User: The target is the Gll2575 protein from Gloeobacter, or possibly one domain of it: MFQSNPAEPLPTAEQLPDSDGKPLDNELQVEVASLLSAILSLAWAARTDWFFGANLGLYYAPDEEPVVPDGFLSLGVQRHKGEYGRPSYVVWEEGALPVLVLEIVSRTYRGEYGSKLALYQQLEIPYYVIYNPMRRRQQSPFAAYRLVGGNYHRQETEPFWMQEVGLGLGRGEGTYKGWQREWLYWFDQDGRRLPTPEEQMEQERAKIAALEQRLRQLGEAPGGL

The starting design is an 84-residue minibinder: MSIMEKIGLEFIKELEKREGVEVLKYKMYSDGLAIKYKDRKGRKRIGIVVVNLEENKVQAIPFDREEVVKILNEAIKKVKKEEQ

The two are predicted to dock like this:
Amino acid sequence: MFQSNPAEPLPTAEQLPDSDGKPLDNELQVEVASLLSAILSLAWAARTDWFFGANLGLYYAPDEEPVVPDGFLSLGVQRHKGEYGRPSYVVWEEGALPVLVLEIVSRTYRGEYGSKLALYQQLEIPYYVIYNPMRRRQQSPFAAYRLVGGNYHRQETEPFWMQEVGLGLGRGEGTYKGWQREWLYWFDQDGRRLPTPEEQMEQERAKIAALEQRLRQLGEAPGGL
Amino acid sequence: MSIMEKIGLEFIKELEKREGVEVLKYKMYSDGLAIKYKDRKGRKRIGIVVVNLEENKVQAIPFDREEVVKILNEAIKKVKKEEQ
């Protein structure tokens, strides 16, 4: 049973529907993804070869319904596309599947441990992470999977190191947008948490204040030394 | 059957042979091919090949790009010979 339509090209992102088909259940899903994106935008500010998507349709095949991960990271793709950005992530336009997919468990079960896990495994996405902050369905709050030989294998180490990304992913306590709680963060190869933009700004302010203090002290030294 | 359809079918035959896969379903486009296939271990996979001749681009997911280019060139050559 072969179906063919060789007169038509593969559909473009502009031709495909916007794929925000299900609303996010809560504010936390939005802000977890937002924080992860913000940290990368700071840490990788000089790079143009990555994209972090959230609440954005992922078209992995032209005649399949898109999936809408809570977060995903692709490498080797354009950082920014046009004045208005991507309407969706279309794999055959981008030339790459995500290296990492993140799903955040909410009140509504959306197949994170079942059908979505099976799909991402079928697509051979190297890393799959489930963040379950409310500990629903008697599952751990953090579950990470690495693709090995075409199958996902549960990993127990946190931060979860992803060699192809050059970063780890894991939980930490901190403040983002005035909200003090557990968040997901990126970690470097030494296991140190990457700073948020707010944290980086405070670090820079502290450095400036310290430098100003030392310059005042030098100007007050006897003999002008 | 169009020349593009003939090339697509020949490409699929050669892909199955070289990659050791079984293509279960496919859909052809003027600039590409989407497939559902079983890999060497019988696991169901999805593959996409894109050909943009104006930009000299070939993309192949998850297959190796250089191997896909070789398979595509062989398929084109076979079909052109048969059309003569």

Where do they meet?

Expert: The binder's strands and loops lie against a target surface made mostly of loops and helices. It includes the stretch from Asn5 to Pro11, a patch around Pro62 and Glu64, the region from Val91 to Leu97, and an edge formed by Gln121 to Glu124 and Gly149 to Asn151. All structures here are computer models, and every effect on binding is predicted from them rather than measured.

User: The first trial is K80L. What happens?

Expert: The swap is predicted to be harmless, ranking about level with the start. Position 80 lies in the binder's second helix, where neither lysine nor leucine keeps steady contact with the target. The starting design remains the parent sequence, the best so far and the basis for the next trial.

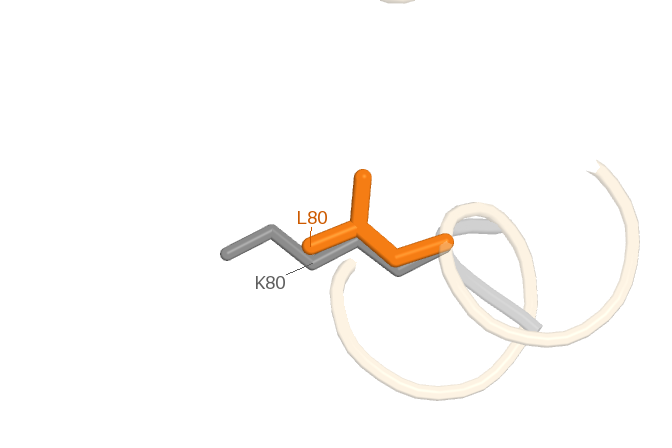
K80L is shown with no target residue near enough to draw; in the close-ups, old side chains are gray, new ones orange and target residues blue. Each close-up shows one of several predicted models, with close polar atoms joined by dashes; some don't hold up in repeat predictions, and the text doesn't count them.

User: What about Y29H+R43K?

Expert: This pair ranks far lower. In the parent sequence, Tyr29 on the first strand rests against the target's Glu8, Pro9, Leu10 and Pro62, while Arg43 on the third hydrogen-bonds to the target's Gly149 backbone. Histidine offers less ring surface and lysine fewer hydrogen-bond donors, but the variant has no reliable pose, so the cause is uncertain.

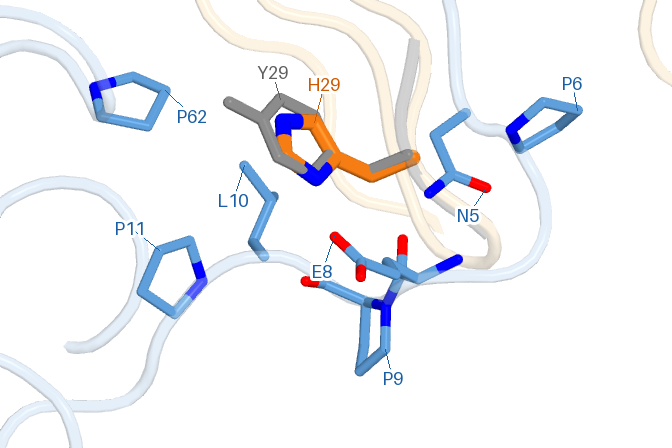
Y29H is shown with the target's Glu8, Pro9, Leu10 and Pro62.

User: And V50I?

Expert: Predicted affinity decreases. Val50, on the binder's third strand, touches both Leu10 and Trp92 of the target, whereas isoleucine touches only Trp92. The binder's Arg45 gains a hydrogen bond to the target's Gln121 backbone, but the extra methyl group seems to suit this spot less well.

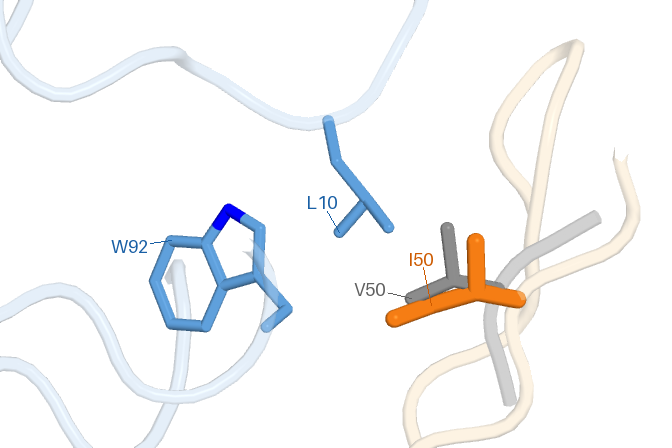
V50I is shown beside the target's Leu10 and Trp92.

User: How does D31F fare?

Expert: It is expected to be a much weaker binder. The binder's loop residue Asp31 lies against the target's Pro9 and Leu10 and hydrogen-bonds to the Leu10 backbone. A phenylalanine side chain cannot make that bond and needs more room, which may be why no dependable pose emerges.

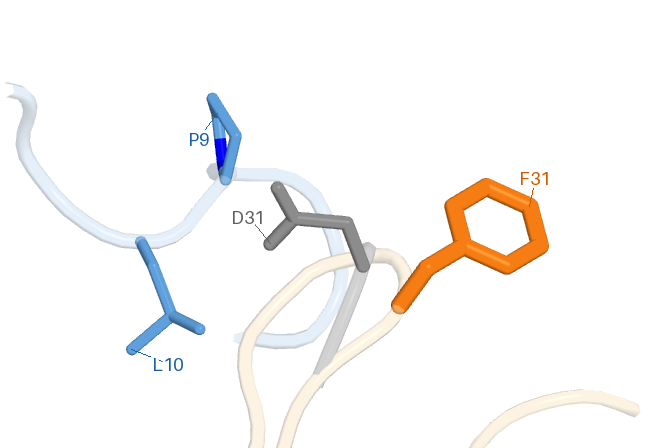
D31F, overlaid on the earlier design's pose, is shown with the target's Pro9 and Leu10.

User: What comes of I48L+K80L?

Expert: The pair is predicted to be helpful and becomes the parent sequence. Ile48, on the binder's third strand, touches the target's Trp92, and leucine reaches Val91 as well. Leu80 still has no steady contact and made no real difference alone, so the gain probably comes from Leu48. Branching farther from the backbone may let it cover this hydrophobic patch better.

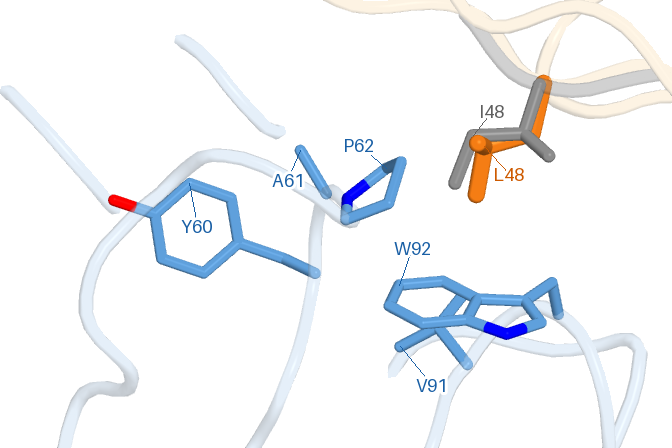
I48L is shown with the target's Tyr60, Val91 and Trp92.

User: What does R45Q do?

Expert: It ranks lower than the new parent sequence. Arg45, also on the third strand, forms a salt bridge with the target's Glu124 and hydrogen-bonds to the backbones of Gln121 and Gly150. Glutamine hydrogen-bonds to Glu124 but loses the bridge and both backbone bonds, suggesting that arginine's reach and charged tip matter.

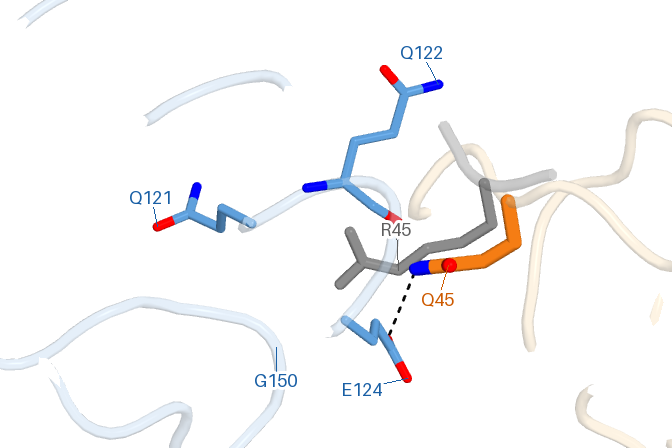
R45Q is shown among the target's Gln121, Gln122, Glu124 and Gly150.

User: And I61V?

Expert: This swap is predicted to be harmful. Ile61, on the binder's fourth strand, covers the target's Gly95, Ala96 and Leu97. Valine, one carbon smaller, keeps only Leu97, so the lost packing is the likely cost.

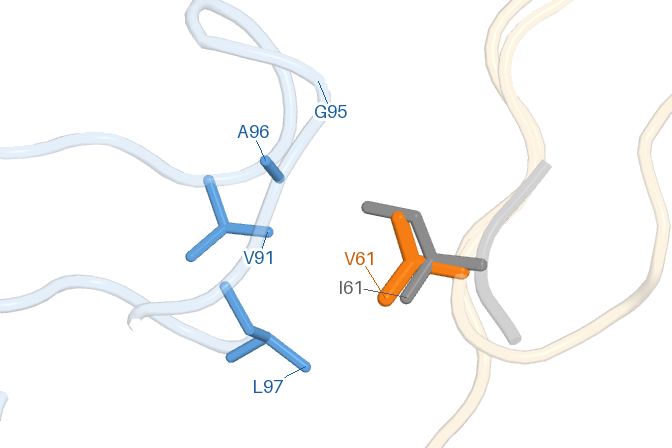
I61V is shown near the target's Gly95, Ala96 and Leu97.

User: What is the outcome for R45Y+L48D?

Expert: Predicted affinity decreases sharply. Tyrosine removes the binder's positive charge beside the target's Glu124, and aspartate puts a negative charge where leucine met the target's Val91 and Trp92. Burying an unpaired charge is generally costly, but the model cannot place this variant with confidence, and either swap could be responsible.

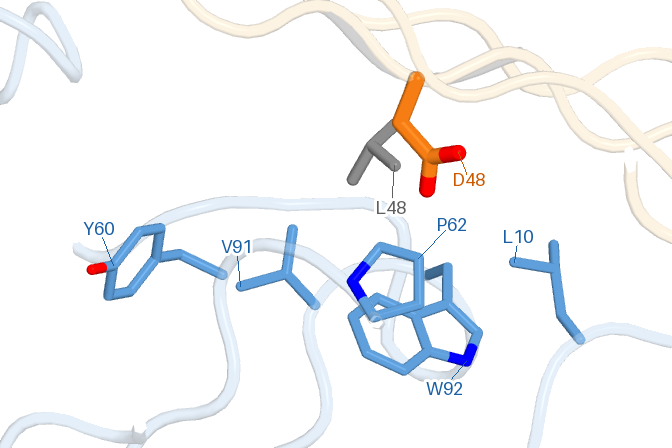
L48D, superimposed on the earlier design's pose, is shown with the target's Tyr60, Val91 and Trp92.

User: How about A34L+R43E?

Expert: A weaker binder is expected. On the binder's second strand, Ala34 touches the target's Pro62, and leucine adds Ala61. Glu43, however, only grazes the target's Asn151, giving up arginine's contact with Gly150 and its bond to the Gly149 backbone. The binder's Lys41 takes over that bond, while Leu48 loses the target's Val91. Glutamate is a poor substitute for a hydrogen-bond donor, though crowding by Leu34 could also contribute.

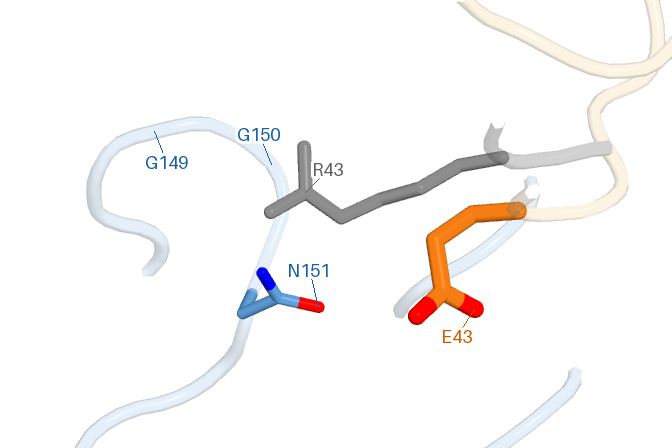
R43E is shown beside the target's Gly149, Gly150 and Asn151.

User: What happens with K41E+N73E?

Expert: This variant ranks far higher and takes over as the parent sequence. Lys41, in a binder loop, only brushes the target's Gly149, and Glu41 has no steady contact. Position 73, in the second helix, has none before or after.

Elsewhere, the binder's Arg45, Ile46 and Ile61 gain packing against the target's Gly150, Gln122 and Val91, respectively. The binder's Asp39 no longer sits close to the like-charged Glu124 of the target, although Arg45 loses its salt bridge there. The binder may settle into a better position, but the swapped residues' own contacts do not explain the gain, and neither can be credited alone.

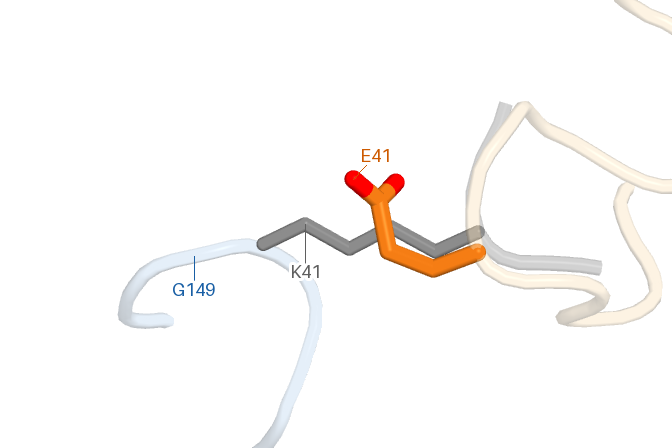
K41E is shown near the target's Gly149.

User: And Y29G+L48M?

Expert: Together they are predicted to be harmful. Without the tyrosine ring, the binder's Gly29 only skims the target's Asn5, Pro6, Glu8 and Leu10, and Asp31 stops packing against Leu10. Met48 keeps the target's Val91 and Trp92 and adds Tyr60. That makes the missing ring the likelier cause, though the swaps are not separated.

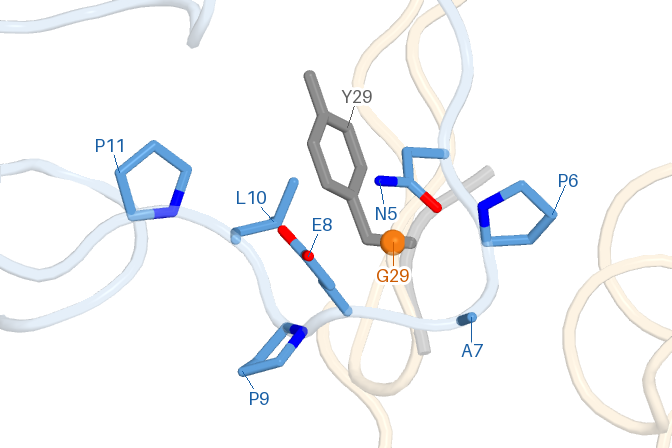
Y29G is shown along the target's stretch from Asn5 to Pro11.

User: Where does D31L rank?

Expert: It ranks far lower. The binder's Leu31 has no steady target contact, so the packing against Pro9 and Leu10 and the bond to the Leu10 backbone all disappear. Leucine is close to aspartate in size and shape, which suggests that polarity matters here. The same reasoning fits the phenylalanine result.

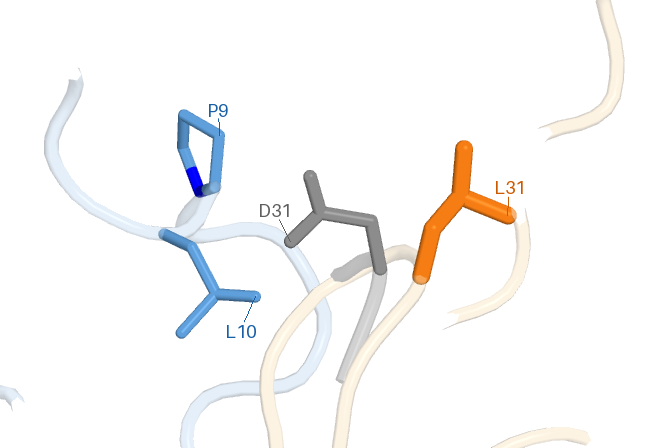
D31L is shown with the target's Pro9 and Leu10.

User: What about Y29N+I46S?

Expert: Predicted affinity drops steeply. Asparagine replaces the binder's ring beside the target's Pro9, Leu10 and Pro62. Serine replaces Ile46, which reaches from the third strand to the target's Tyr60, Gln122 and Leu123. Both swaps trade broad packing surfaces for small polar groups, but with no trustworthy pose, their separate effects are unknown.

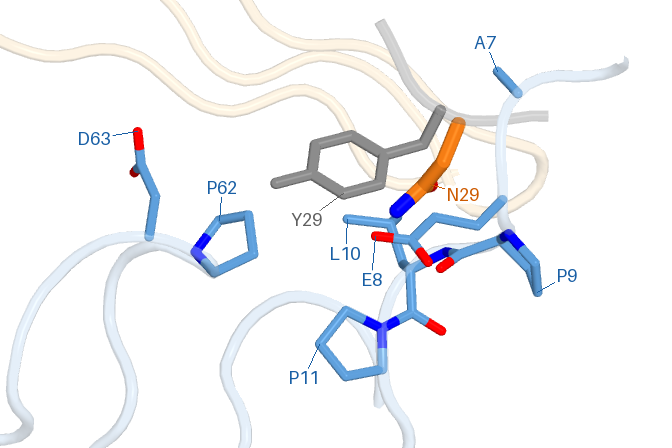
Y29N, placed on the earlier design's pose, is shown with the target's Glu8, Pro9, Leu10 and Pro62.

User: And D31E+Y37G?

Expert: This is expected to be a far weaker binder. Glu31 keeps aspartate's contacts, including the bond to the target's Leu10 backbone, and Tyr37 was only brushing the target's Glu124, so the direct changes explain little. Elsewhere, the binder's Arg45, Ile46 and Leu48 lose their links to the target's Gln121, Gln122 and Val91, respectively. Glycine may loosen the binder's second strand, or the longer glutamate may shift the pose.

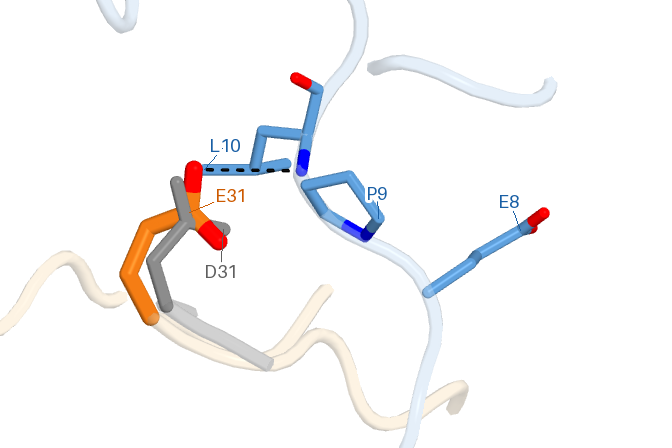
D31E is shown beside the target's Glu8, Pro9 and Leu10.

User: What does A34G+L48A do?

Expert: It is predicted to be very harmful. The binder's Gly34 hardly reaches the target's Pro62, and Ala48 loses both Val91 and Trp92. The binder's Ile46 and Ile61 also give up some packing. Shrinking both side chains probably leaves the hydrophobic middle of the interface underfilled.

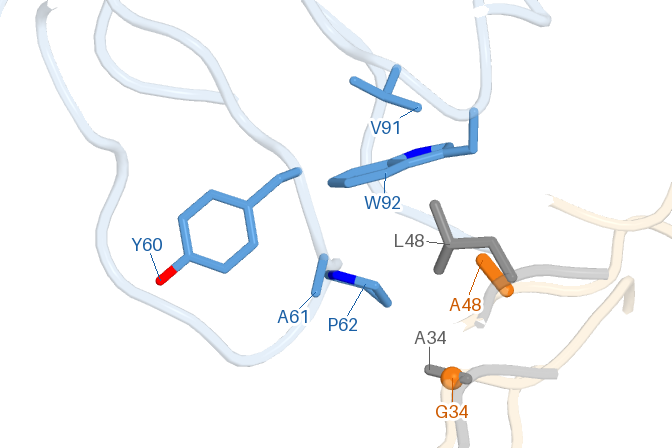
L48A and A34G are shown with the target's Tyr60, Pro62, Val91 and Trp92.

User: How does A60L compare?

Expert: Predicted affinity increases, and the swap joins the parent sequence. Neither alanine nor leucine at this position on the binder's fourth strand steadily touches the target, so contacts do not account for the result. Leucine might steady the strand that carries Ile61, but that is conjecture.

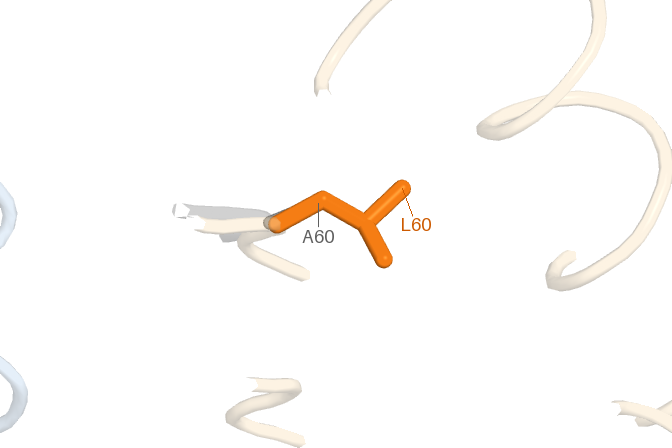
A60L is shown, with no target residue within drawing range.

User: And S30A+R45E?

Expert: The pair ranks much lower. The binder's loop residue 30 keeps its backbone hydrogen bond with the target's Glu8 but loses contact with Ala7. Glu45 gives up arginine's bonds to the target's Gln121 and Gly150 backbones and brings a negative charge close to Glu124. Repulsion is a plausible cause, and R45Q already points to arginine's value, though S30A may contribute.

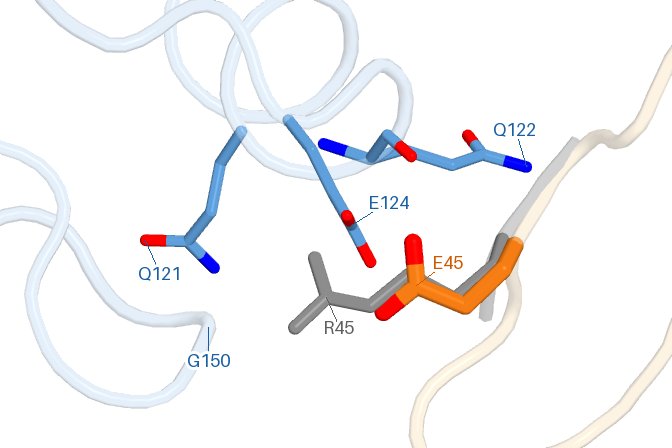
R45E is shown among the target's Gln121, Gln122, Glu124 and Gly150.

User: Which design is best overall?

Expert: It is the one carrying K41E+I48L+A60L+N73E+K80L. It ranks far higher than the start, and its interface is predicted with confidence.

Its sequence is: MSIMEKIGLEFIKELEKREGVEVLKYKMYSDGLAIKYKDREGRKRIGLVVVNLEENKVQLIPFDREEVVKILEEAIKKVLKEEQ

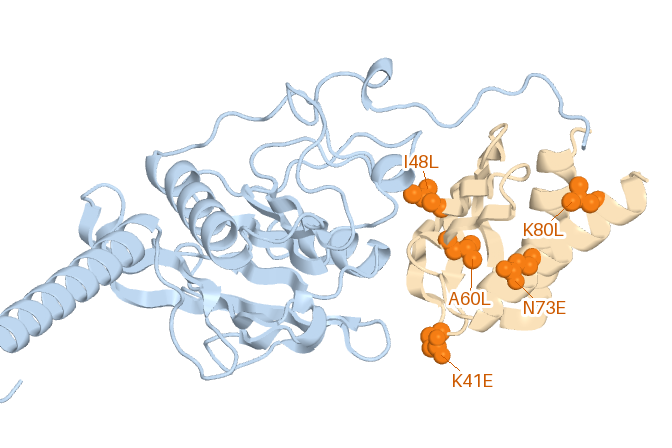
The final complex is shown with the target pale blue, the binder pale orange and the side chains that differ from the start as orange spheres.

User: So what does this target want from a binder?

Expert: The predictions favor well-fitted hydrophobic side chains in the middle. The binder's Leu48 covers the target's Val91 and Trp92, Val50 adds to the packing on Trp92, Ile46 meets Tyr60 and Leu123, and Ile61 spans Val91 and Gly95 to Leu97. Size appears to matter in both directions, since enlarging Val50 and trimming Ile61 each rank lower.

Along the target's Glu8 to Leu10, the models favor the binder's Ser30 and Asp31 for hydrogen bonds to the backbone, with a broad ring at 29 that also reaches the target's Pro62. At the other edge, they favor arginines at 43 and 45, bonding to the target's backbone at Gly149, Gly150 and Gln121. Support for Tyr29, Ser30, Arg43 and Ile46 is less direct, because they change only in paired swaps. The binder's Lys36 keeps a salt bridge with the target's Glu64, but no trial tests it.

The predictions argue against hydrophobic replacements for Asp31 and against removing Arg45. With less certainty, they disfavor an acid facing the target's Glu124 and a tiny or charged side chain at 48. They also favor keeping the binder's Glu41 and Glu73 together, along with Leu60, although none of these steadily touches the target.